# Mutating an antibody Fv against a DUF2007 protein

The target is a DUF2007 domain-containing protein from Flammeovirgaceae.

Target sequence: MSNWVKIFASDQIYKAEIVKSVLEERGIVAVILDKRDSSYNDFGLREVMVDESRKEEAETIIKQDVELK

Starting Fv, numbered sequentially along each chain: VH: QVQLVQSGAEVKKPGASVKVSCKASGYTFRYQVITWVRQAPGQGLEWMGWIILINGFTNYAQRLQGRVTMTTDTSTSTAYMELRSLRSDDTAVYYCARIAFSIYDDKYGGFDPWGQGTLVTVSS VL: DIQMTQSPSSLSASVGDRVTITCRASQSIIENLNWYQQKPGKAPKLLISAASTLQSGVPSRFSGSGSGTDFTLTISSLQPDDFATYYCQQGYRGVYTFGQGTKLEIK

Folding the sequences together gives this model.
């Protein structure tokens, strides 16, 4: 059984969706959690989660493939 | 460099629909976000929404929810904006643009480049 | 939606003047503010992103400042090419709103 870890977070929805799409194209299952504060203050924060065993690979992919500059 | 080329001007009657295309040409990043902005004659700019080219995920301006649909054809690097149930106050120039961003760097976020604009005239 | 209010709605100035245009958000947008220049018949041109980041190819006489709710665009020495309408734009959390515009006329 695996632990899910955060590898990316943004309040810009399109960044989280792009990161998830890229990881899945490379065979890494990714889930977006819509982080919500119990005080109702932080709607729209998105965290991209992967299995801990894929953390380093996922972080490398994002840095190398998704950075479009 | 990305260039955005839009379809030509359109004349429509009230109640009809219009679909404007925006083709990315030159060097194309598969992770582009295309946004749509309109400008009625003599008026300011109104943001309409955006679409992620690779997966078709959209976010629409609340005012236009239910009347606008944005789609993409990734094989041709083309985004589309369809506006339904047209009214005379939908007469405007419709622009597409790319949202310029970096995944980790917050110094970006503006719209660059822009398409040339598409005039849509809604009249009886 | 976050409302963006620009001031002034229009102004006239002479070549060489220092010009300041302000933009106020109805709530904090941190630094998620962009400035555009638009000339008649043309698409807008991005000048400044993230409140203060000058875009490539934009003359250094343009600068932006501010955070939170109050932002300024400054043209330090106005040139004839600067005749245009200027728009601010917020982009907080992937939702965008433009200010109503400021028309700058050269005397």
């Amino acid at each position: 059984m695996s632990n899910w870890v955060k590898i990316f977070a943004s309040d810009q929805i399109y960044k989280a969706e792009i990161v998830k799409s890229v990881l899945e194209e490379r065979g890494i299952v990714a889930v977006i959690l819509d982080k919500r504060d119990s005080s109702y203050n932080d709607f729209g924060l998105r965290e991209v989660m992967v299995d801990e065993s894929r953390k380093e690979e996922a972080e490398t992919i994002i840095k190398q493939d998704v950075e479009l500059k | 460099q990305v260039q955005l080329v839009q379809s030509g001007a359109e004349v429509k009657k009230p109640g009809a629909s219009v679909k404007v295309s925006c083709k990315a040409s030159g060097y194309t990043f598969r992770y582009q976000v295309i946004t749509w902005v309109r400008q009625a004659p003599g008026q300011g700019l109104e943001w309409m929404g955006w679409i992620i080219l690779i997966n078709g995920f959209t976010n629409y301006a609340q005012r236009l929810q239910g009347r606008v649909t944005m789609t993409t054809d990734t094989s041709t690097s083309t985004a589309y904006m369809e506006l339904r149930s047209l009214r005379s106050d939908d007469t405007a120039v419709y622009y597409c643009a790319r949202i310029a961003f970096s995944i980790y760097d917050d110094k970006y976020g503006g719209f660059d480049p822009w398409g040339q604009g598409t005039l849509v005239t809604v009249s009886s | 939606d976050i409302q963006m209010t620009q001031s002034p709605s229009s102004l006239s100035a002479s070549v060489g003047d220092r010009v300041t245009i302000t933009c106020r958000a109805s709530q904090s947008i941190i630094e998620n503010l962009n400035w555009y220049q638009q000339k008649p018949g043309k698409a807008p041109k991005l000048l400044i992103s993230a409140a203060s980041t000058l875009q490539s190819g934009v003359p250094s006489r343009f600068s932006g400042s501010g955070s939170g709710t109050d932002f300024t665009l400054t043209i330090s020495s106005l040139q004839p090419d600067d005749f245009a309408t200027y728009y601010c734009q917020q982009g907080y959390r992937g939702v965008y709103t433009f200010g109503q515009g400021t028309k700058l006329e050269i005397k």

All structures and outcomes here are computed predictions, not measurements.

## Trial 1

Heavy Y31→S replaces a ring resting on target I18, V22, D65 and V66, and heavy Y104→L replaces one on target F8 and I62. Relative to the starting baseline, predicted binding is essentially unchanged, and neither mutation is kept.

Heavy S31 hydrogen-bonds to the target V66 backbone, and heavy L104 meets target E67. New contacts may offset the lost packing.

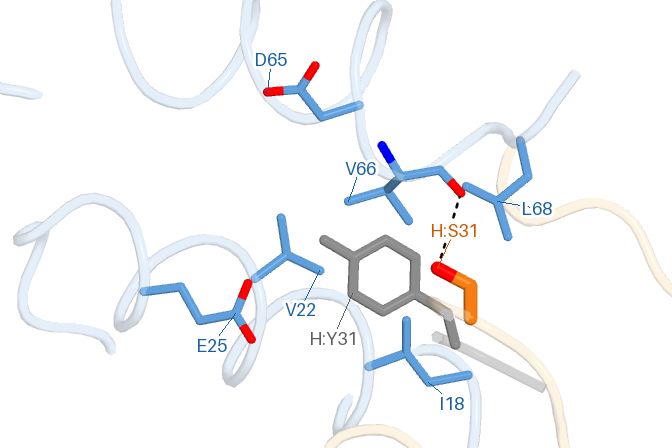
Heavy Y31→S near target I18, V22 and V66, with the old side chain gray, the new one orange and target residues blue. Dashes in these pictures mark polar contacts in a single prediction; the text counts only contacts that most of the models share.

## Trial 2

Light I29→V alters a residue with no steady target contact, and light N32→R one that grazes target Q12. For this binder, the pair is predicted to help binding, and it enters the baseline.

Light R32 forms a salt bridge with target D11, which light Y92 and the light R93 backbone also engage. Light V29 stays off the target, so charge pairing is the likelier explanation, though it is not isolated.

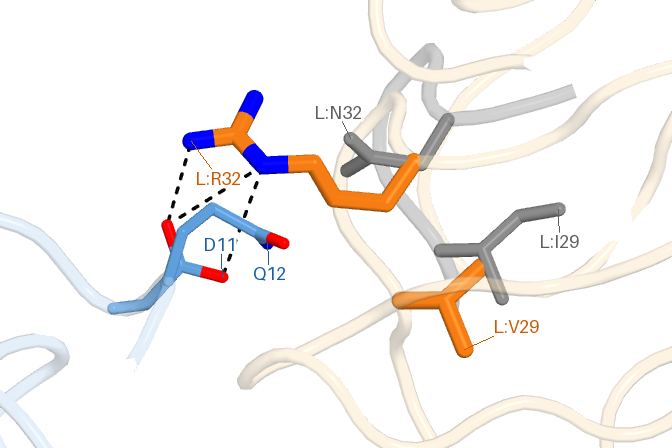
Light N32→R and I29→V, with target D11 and Q12.

## Trial 3

Heavy F29→Q removes a ring touching target L68. Heavy Y31→L removes one that lies against target I18 and V22 and hydrogen-bonds to E25. What they do, basically, is leave predicted binding as it was, so the baseline stands.

Heavy Q29 still touches target L68, and heavy L31 covers target I18, V22, V66 and L68. Leucine seems adequate for this hydrophobic patch.

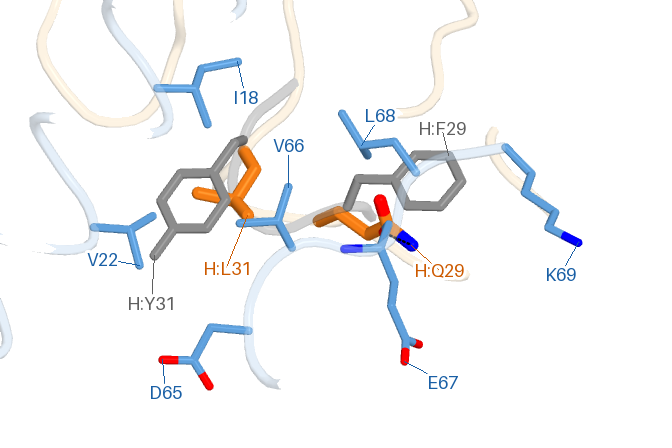
Heavy Y31→L and F29→Q near target I18, V22, V66 and L68.

## Trial 4

Heavy Y27→T changes a residue without steady target contact, while heavy F101→V shrinks one lying against target Y14, K15 and I18. Relative to the baseline, modelled binding deteriorates, and both are dropped.

Of those three partners, heavy V101 retains only Y14, while adding a backbone hydrogen bond to target K69. Valine is probably too small to span this helical surface.

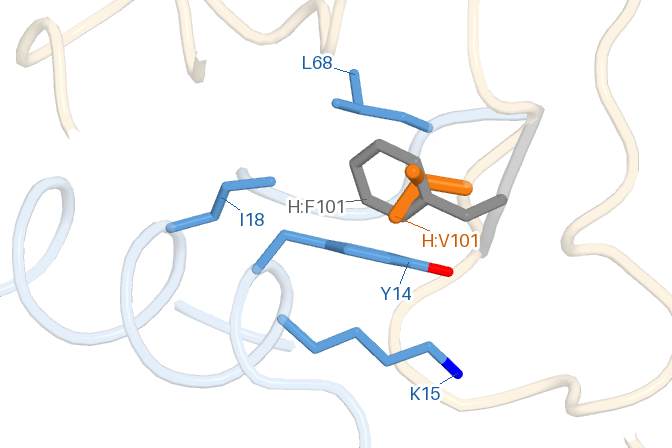
Heavy F101→V beside target Y14, K15 and I18.

## Trial 5

Heavy F29→D replaces the ring on target L68, and light R32→S replaces the salt-bridge partner of target D11. The pair is predicted to hinder binding and is discarded.

Heavy D29 only brushes target K69. Light S32 has no steady contact, and light Y92 and R93 lose their contacts with target D11. Losses at either site could be responsible.

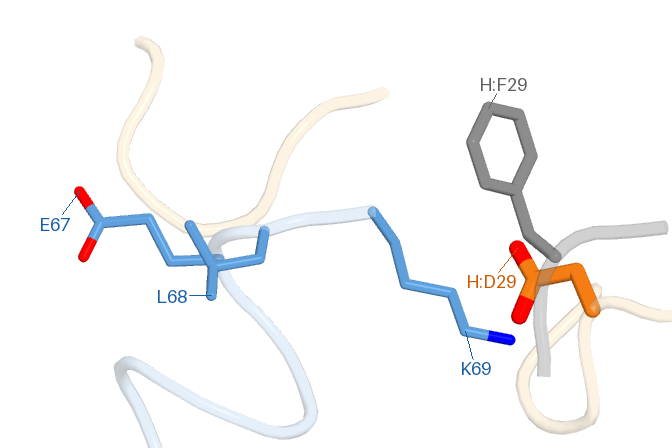
Heavy F29→D near target E67, L68 and K69.

## Trial 6

Heavy V33→S changes a residue nestled against target Y14, and heavy D106→G removes the acid paired with target K15. Their effect is to reduce predicted binding sharply, and the baseline stays.

The Fv cannot be placed reliably on the target, so its new contacts are unknown. Lost hydrophobic packing, lost charge pairing or a floppier CDR-H3 could each contribute.

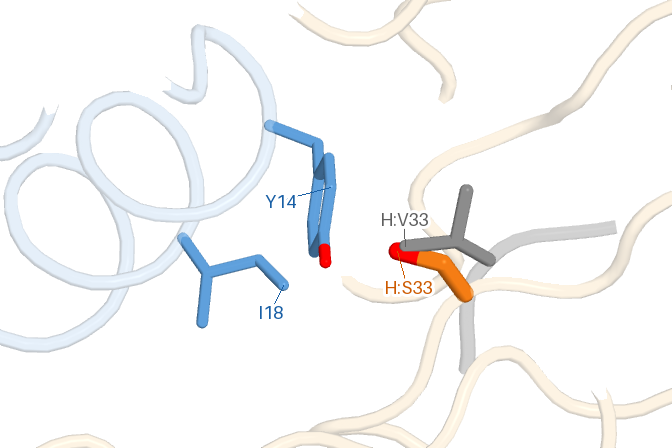
Heavy V33→S with target Y14 and I18.

## Trial 7

Light R32→Y and light Y92→D change two neighbors of target D11, the first salt-bridged to it and the second packed against it. Predicted binding deteriorates, and neither is kept.

Light Y32 touches and hydrogen-bonds to target D11, but light D92 brings a negative charge close to that acid. Trading attraction for repulsion probably explains the decline.

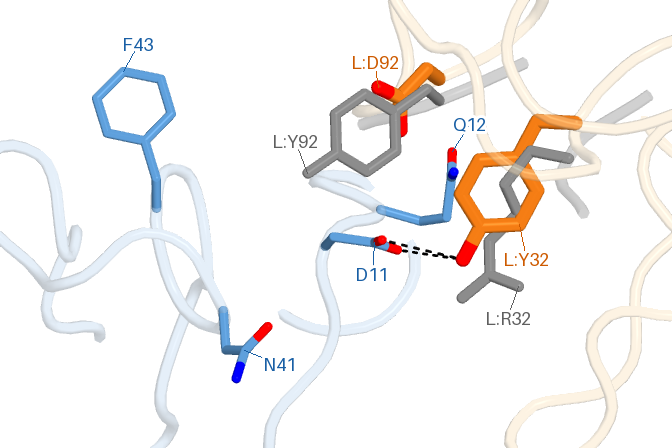
Light R32→Y and Y92→D around target D11, Q12 and F43.

## Trial 8

Heavy Y27→N alters a residue with no steady partner, and light Y92→L removes the ring beside target D11. For this binder, the pair is modelled as binding-neutral, leaving the baseline in place.

Heavy N27 stays off the target, while light L92 settles against target F43. One packing contact apparently substitutes for another.

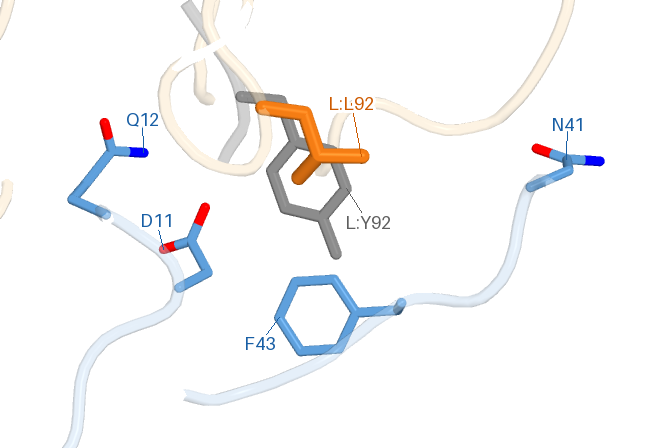
Light Y92→L near target D11 and F43.

## Trial 9

Heavy F101→W enlarges the ring on target Y14, K15 and I18. Light G94→S adds a side chain where the backbone hydrogen-bonds to target Q12. What they do is boost predicted binding, and both join the baseline.

Heavy W101 keeps its partners and also reaches target V66. Light S94 hydrogen-bonds to target Q12 and the I13 backbone, and fits against target I13 and Y14. Both plausibly fill unused space, but their contributions cannot be separated.

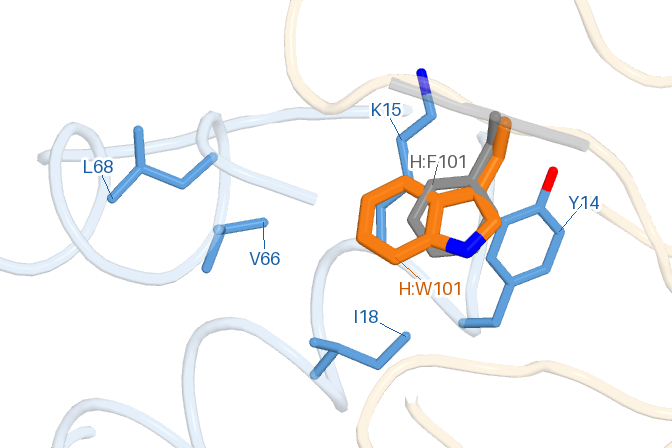
Heavy F101→W among target Y14, K15, I18 and V66.

## Trial 10

Heavy N55→T changes a residue skimming target E17 and S21, and heavy S102→V one whose backbone hydrogen-bonds to target K15. Predicted binding improves, making this the new baseline.

Heavy T55 still skims target S21 and heavy V102 keeps the backbone bond, so their own contacts explain little. Elsewhere, heavy Y31 bonds to target E25, the heavy I103 backbone bonds to target K15, and heavy Y104 regains target I62. Branched valine may favor a better-fitting loop shape.

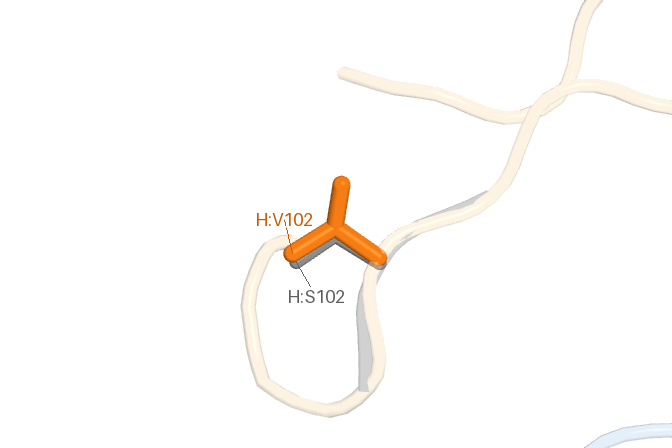
Heavy S102→V, with no target residue close enough to draw.

## Trial 11

Heavy Y31→G strips away a side chain contacting target I18, V22 and E25, while light R32→Q neutralizes the partner of target D11. The pair is expected to hinder binding and is dropped.

Heavy G31 scarcely reaches target I18. Light Q32 hydrogen-bonds to target D11 and Q12, but light Y92 and R93 let go of that aspartate. Lost packing and lost charge are both plausible causes.

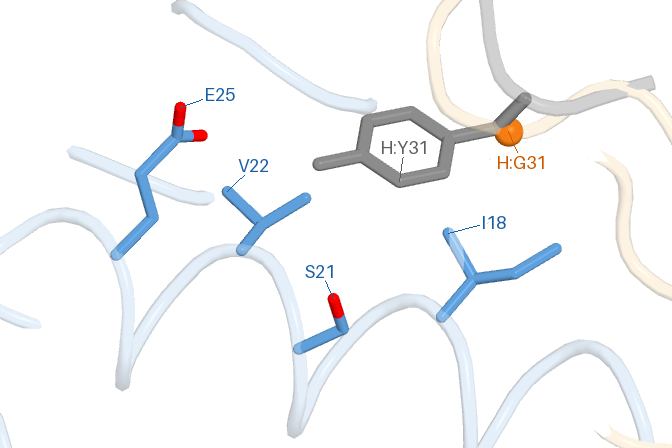
Heavy Y31→G near target I18, V22 and E25.

## Trial 12

Heavy W101→F shrinks the ring spanning target Y14, K15, I18 and V66, and light R32→Y replaces the arginine on target D11. Together they reduce predicted binding, so the baseline holds.

Heavy F101 misses target V66. Light Y32 hydrogen-bonds to target D11 and rests on it and Q12, but light Y92 and R93 again lose the aspartate. A neutral hydrogen bond may be a poor substitute for the salt bridge, though the smaller ring could also matter.

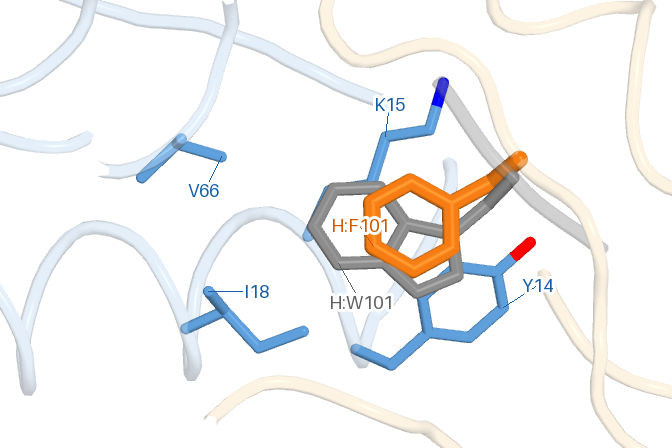
Heavy W101→F beside target Y14, K15, I18 and V66.

## Trial 13

Heavy I103→G removes a side chain lodged against target F8, V66 and E67. Light S94→R puts a bulky residue where serine meets target Q12, I13 and Y14. Relative to the baseline, predicted binding deteriorates greatly, and both are discarded.

Heavy G103 keeps only its backbone bond to target K15, which loses its links to heavy V102 and D106. Light R94 touches only target I13. Glycine probably loosens CDR-H3, while arginine seems too large for serine's niche.

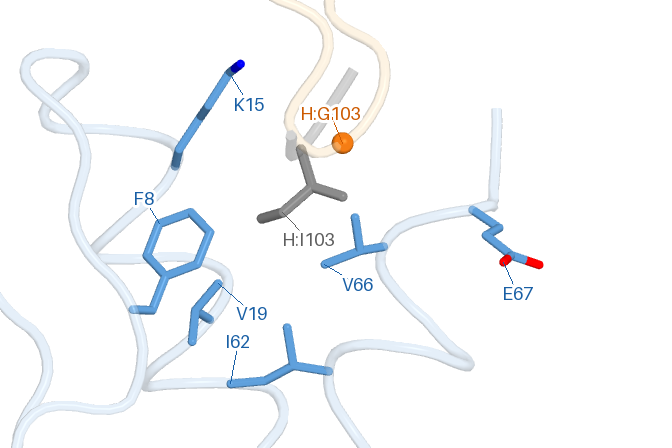
Heavy I103→G among target F8, K15, V66 and E67.

## Trial 14

Heavy W50→Q and heavy I99→N replace two hydrophobic neighbors of target Y14, the first of which also covers target I13. For this binder, they hinder modelled binding and are not kept.

Both new amides make only glancing contact with target Y14, and light S94 slips off it too. That ring likely prefers a snug nonpolar enclosure.

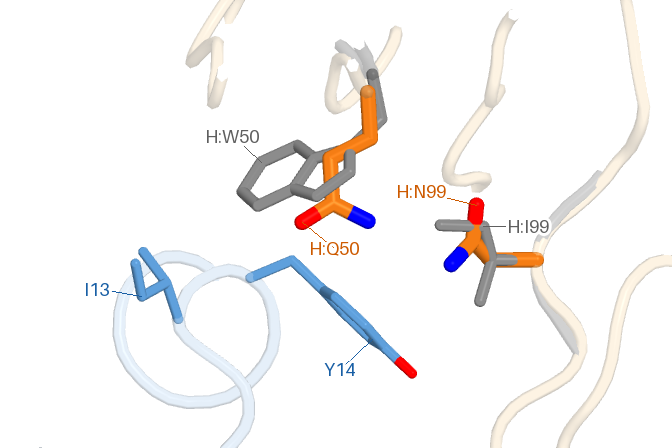
Heavy W50→Q and I99→N around target I13 and Y14.

## Trial 15

Heavy Y31→A trims the residue on target I18, V22 and E25, and heavy W50→M replaces the ring on target I13 and Y14. What this does is reduce predicted binding, and the baseline remains.

Heavy A31 retains only target I18, and heavy M50 only target Y14. The lost coverage apparently outweighs a new salt bridge from light R93 to target D34, which also leaves that arginine near the like-charged target R46.

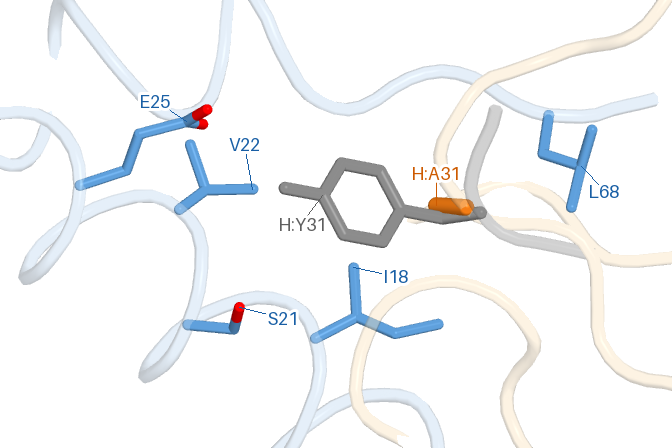
Heavy Y31→A near target I18, V22 and E25.

## Trial 16

Heavy W101→F and light S94→G reverse trial 9, changing the ring on target Y14, K15, I18 and V66 and the serine on target Q12, I13 and Y14. Computed binding deteriorates, so tryptophan and serine stay.

Heavy F101 falls short of target V66, and light G94 offers only a backbone bond to target Q12. This supports the value of the pair without apportioning it.

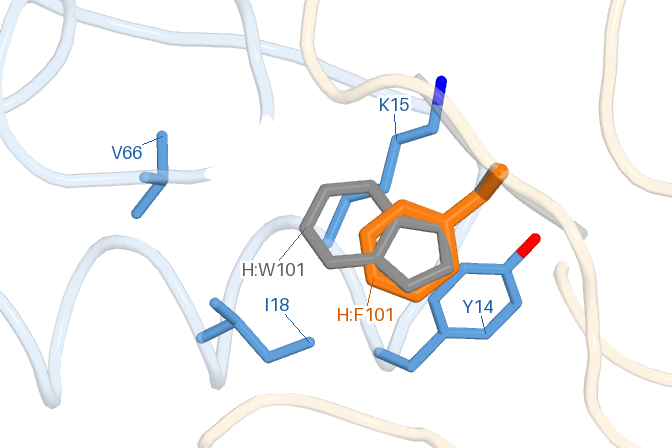
Heavy W101→F with target Y14, K15, I18 and V66.

## Trial 17

Heavy I99→F enlarges a residue against target Y14, and heavy D105→S replaces an acid just brushing target K15. The pair is predicted to hinder binding and is dropped.

Heavy F99 still meets target Y14. Target K15 gains a bond to the heavy S105 backbone but loses its heavy I103 hydrogen bond and heavy D106 salt bridge. Either mutation might have shifted CDR-H3.

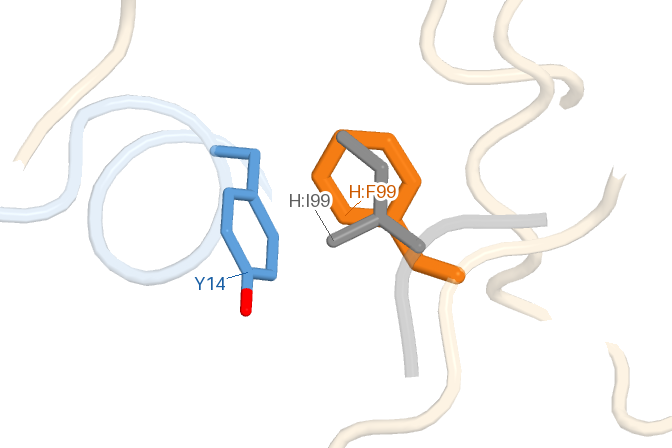
Heavy I99→F against target Y14.

## Trial 18

Heavy I52→N puts an amide where isoleucine covers target Y14 and I18. Light S94→A removes the hydroxyl bonded to target Q12 and the I13 backbone. Their effect is to reduce predicted binding, and neither is kept.

Heavy N52 only grazes target I18, while light A94 touches target Q12 and Y14 without hydrogen bonds. Both the nonpolar and the polar losses may count.

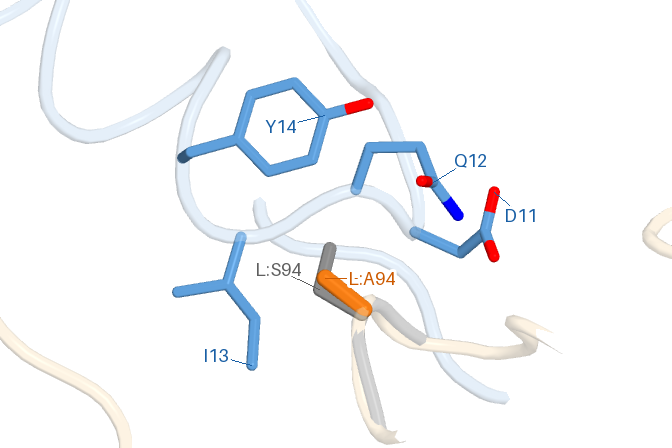
Light S94→A near target Q12, I13 and Y14.

## What this target wants from a binder

The best design is the baseline from trial 10, carrying heavy N55→T, F101→W and S102→V with light I29→V, N32→R and G94→S. It is predicted to bind far better than the start, with a confidently modelled interface.

Final sequence: VH: QVQLVQSGAEVKKPGASVKVSCKASGYTFRYQVITWVRQAPGQGLEWMGWIILITGFTNYAQRLQGRVTMTTDTSTSTAYMELRSLRSDDTAVYYCARIAWVIYDDKYGGFDPWGQGTLVTVSS VL: DIQMTQSPSSLSASVGDRVTITCRASQSVIERLNWYQQKPGKAPKLLISAASTLQSGVPSRFSGSGSGTDFTLTISSLQPDDFATYYCQQGYRSVYTFGQGTKLEIK

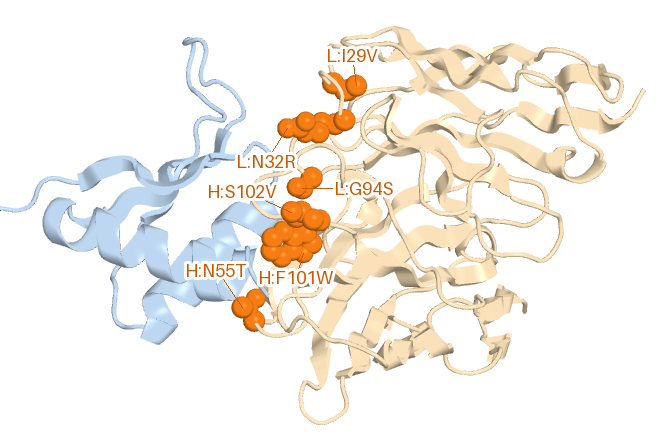
The final complex, with the target pale blue, the binder pale orange and side chains that differ from the start as orange spheres.

Because mutations come in pairs, preferences at single positions are inferences. The predictions favor a hydrophobic enclosure around target I13, Y14 and I18, with aliphatic side chains at heavy 33, 52 and 99 and tryptophans at heavy 50 and 101. Beside it, they favor heavy I103 against target F8 and V66, with heavy D106 and the CDR-H3 backbone holding target K15.

On the light chain, they favor arginine at 32 for target D11 and a small hydrogen-bonding serine at 94 for target Q12 and I13. Heavy 27, 29, 31 and 104 and light 92 tolerate some substitutions.

The predictions argue against shrinking the residues around target Y14 or making its hydrophobic neighbors polar, placing an acid near target D11, crowding light 94, and introducing glycine at heavy 103 or 106.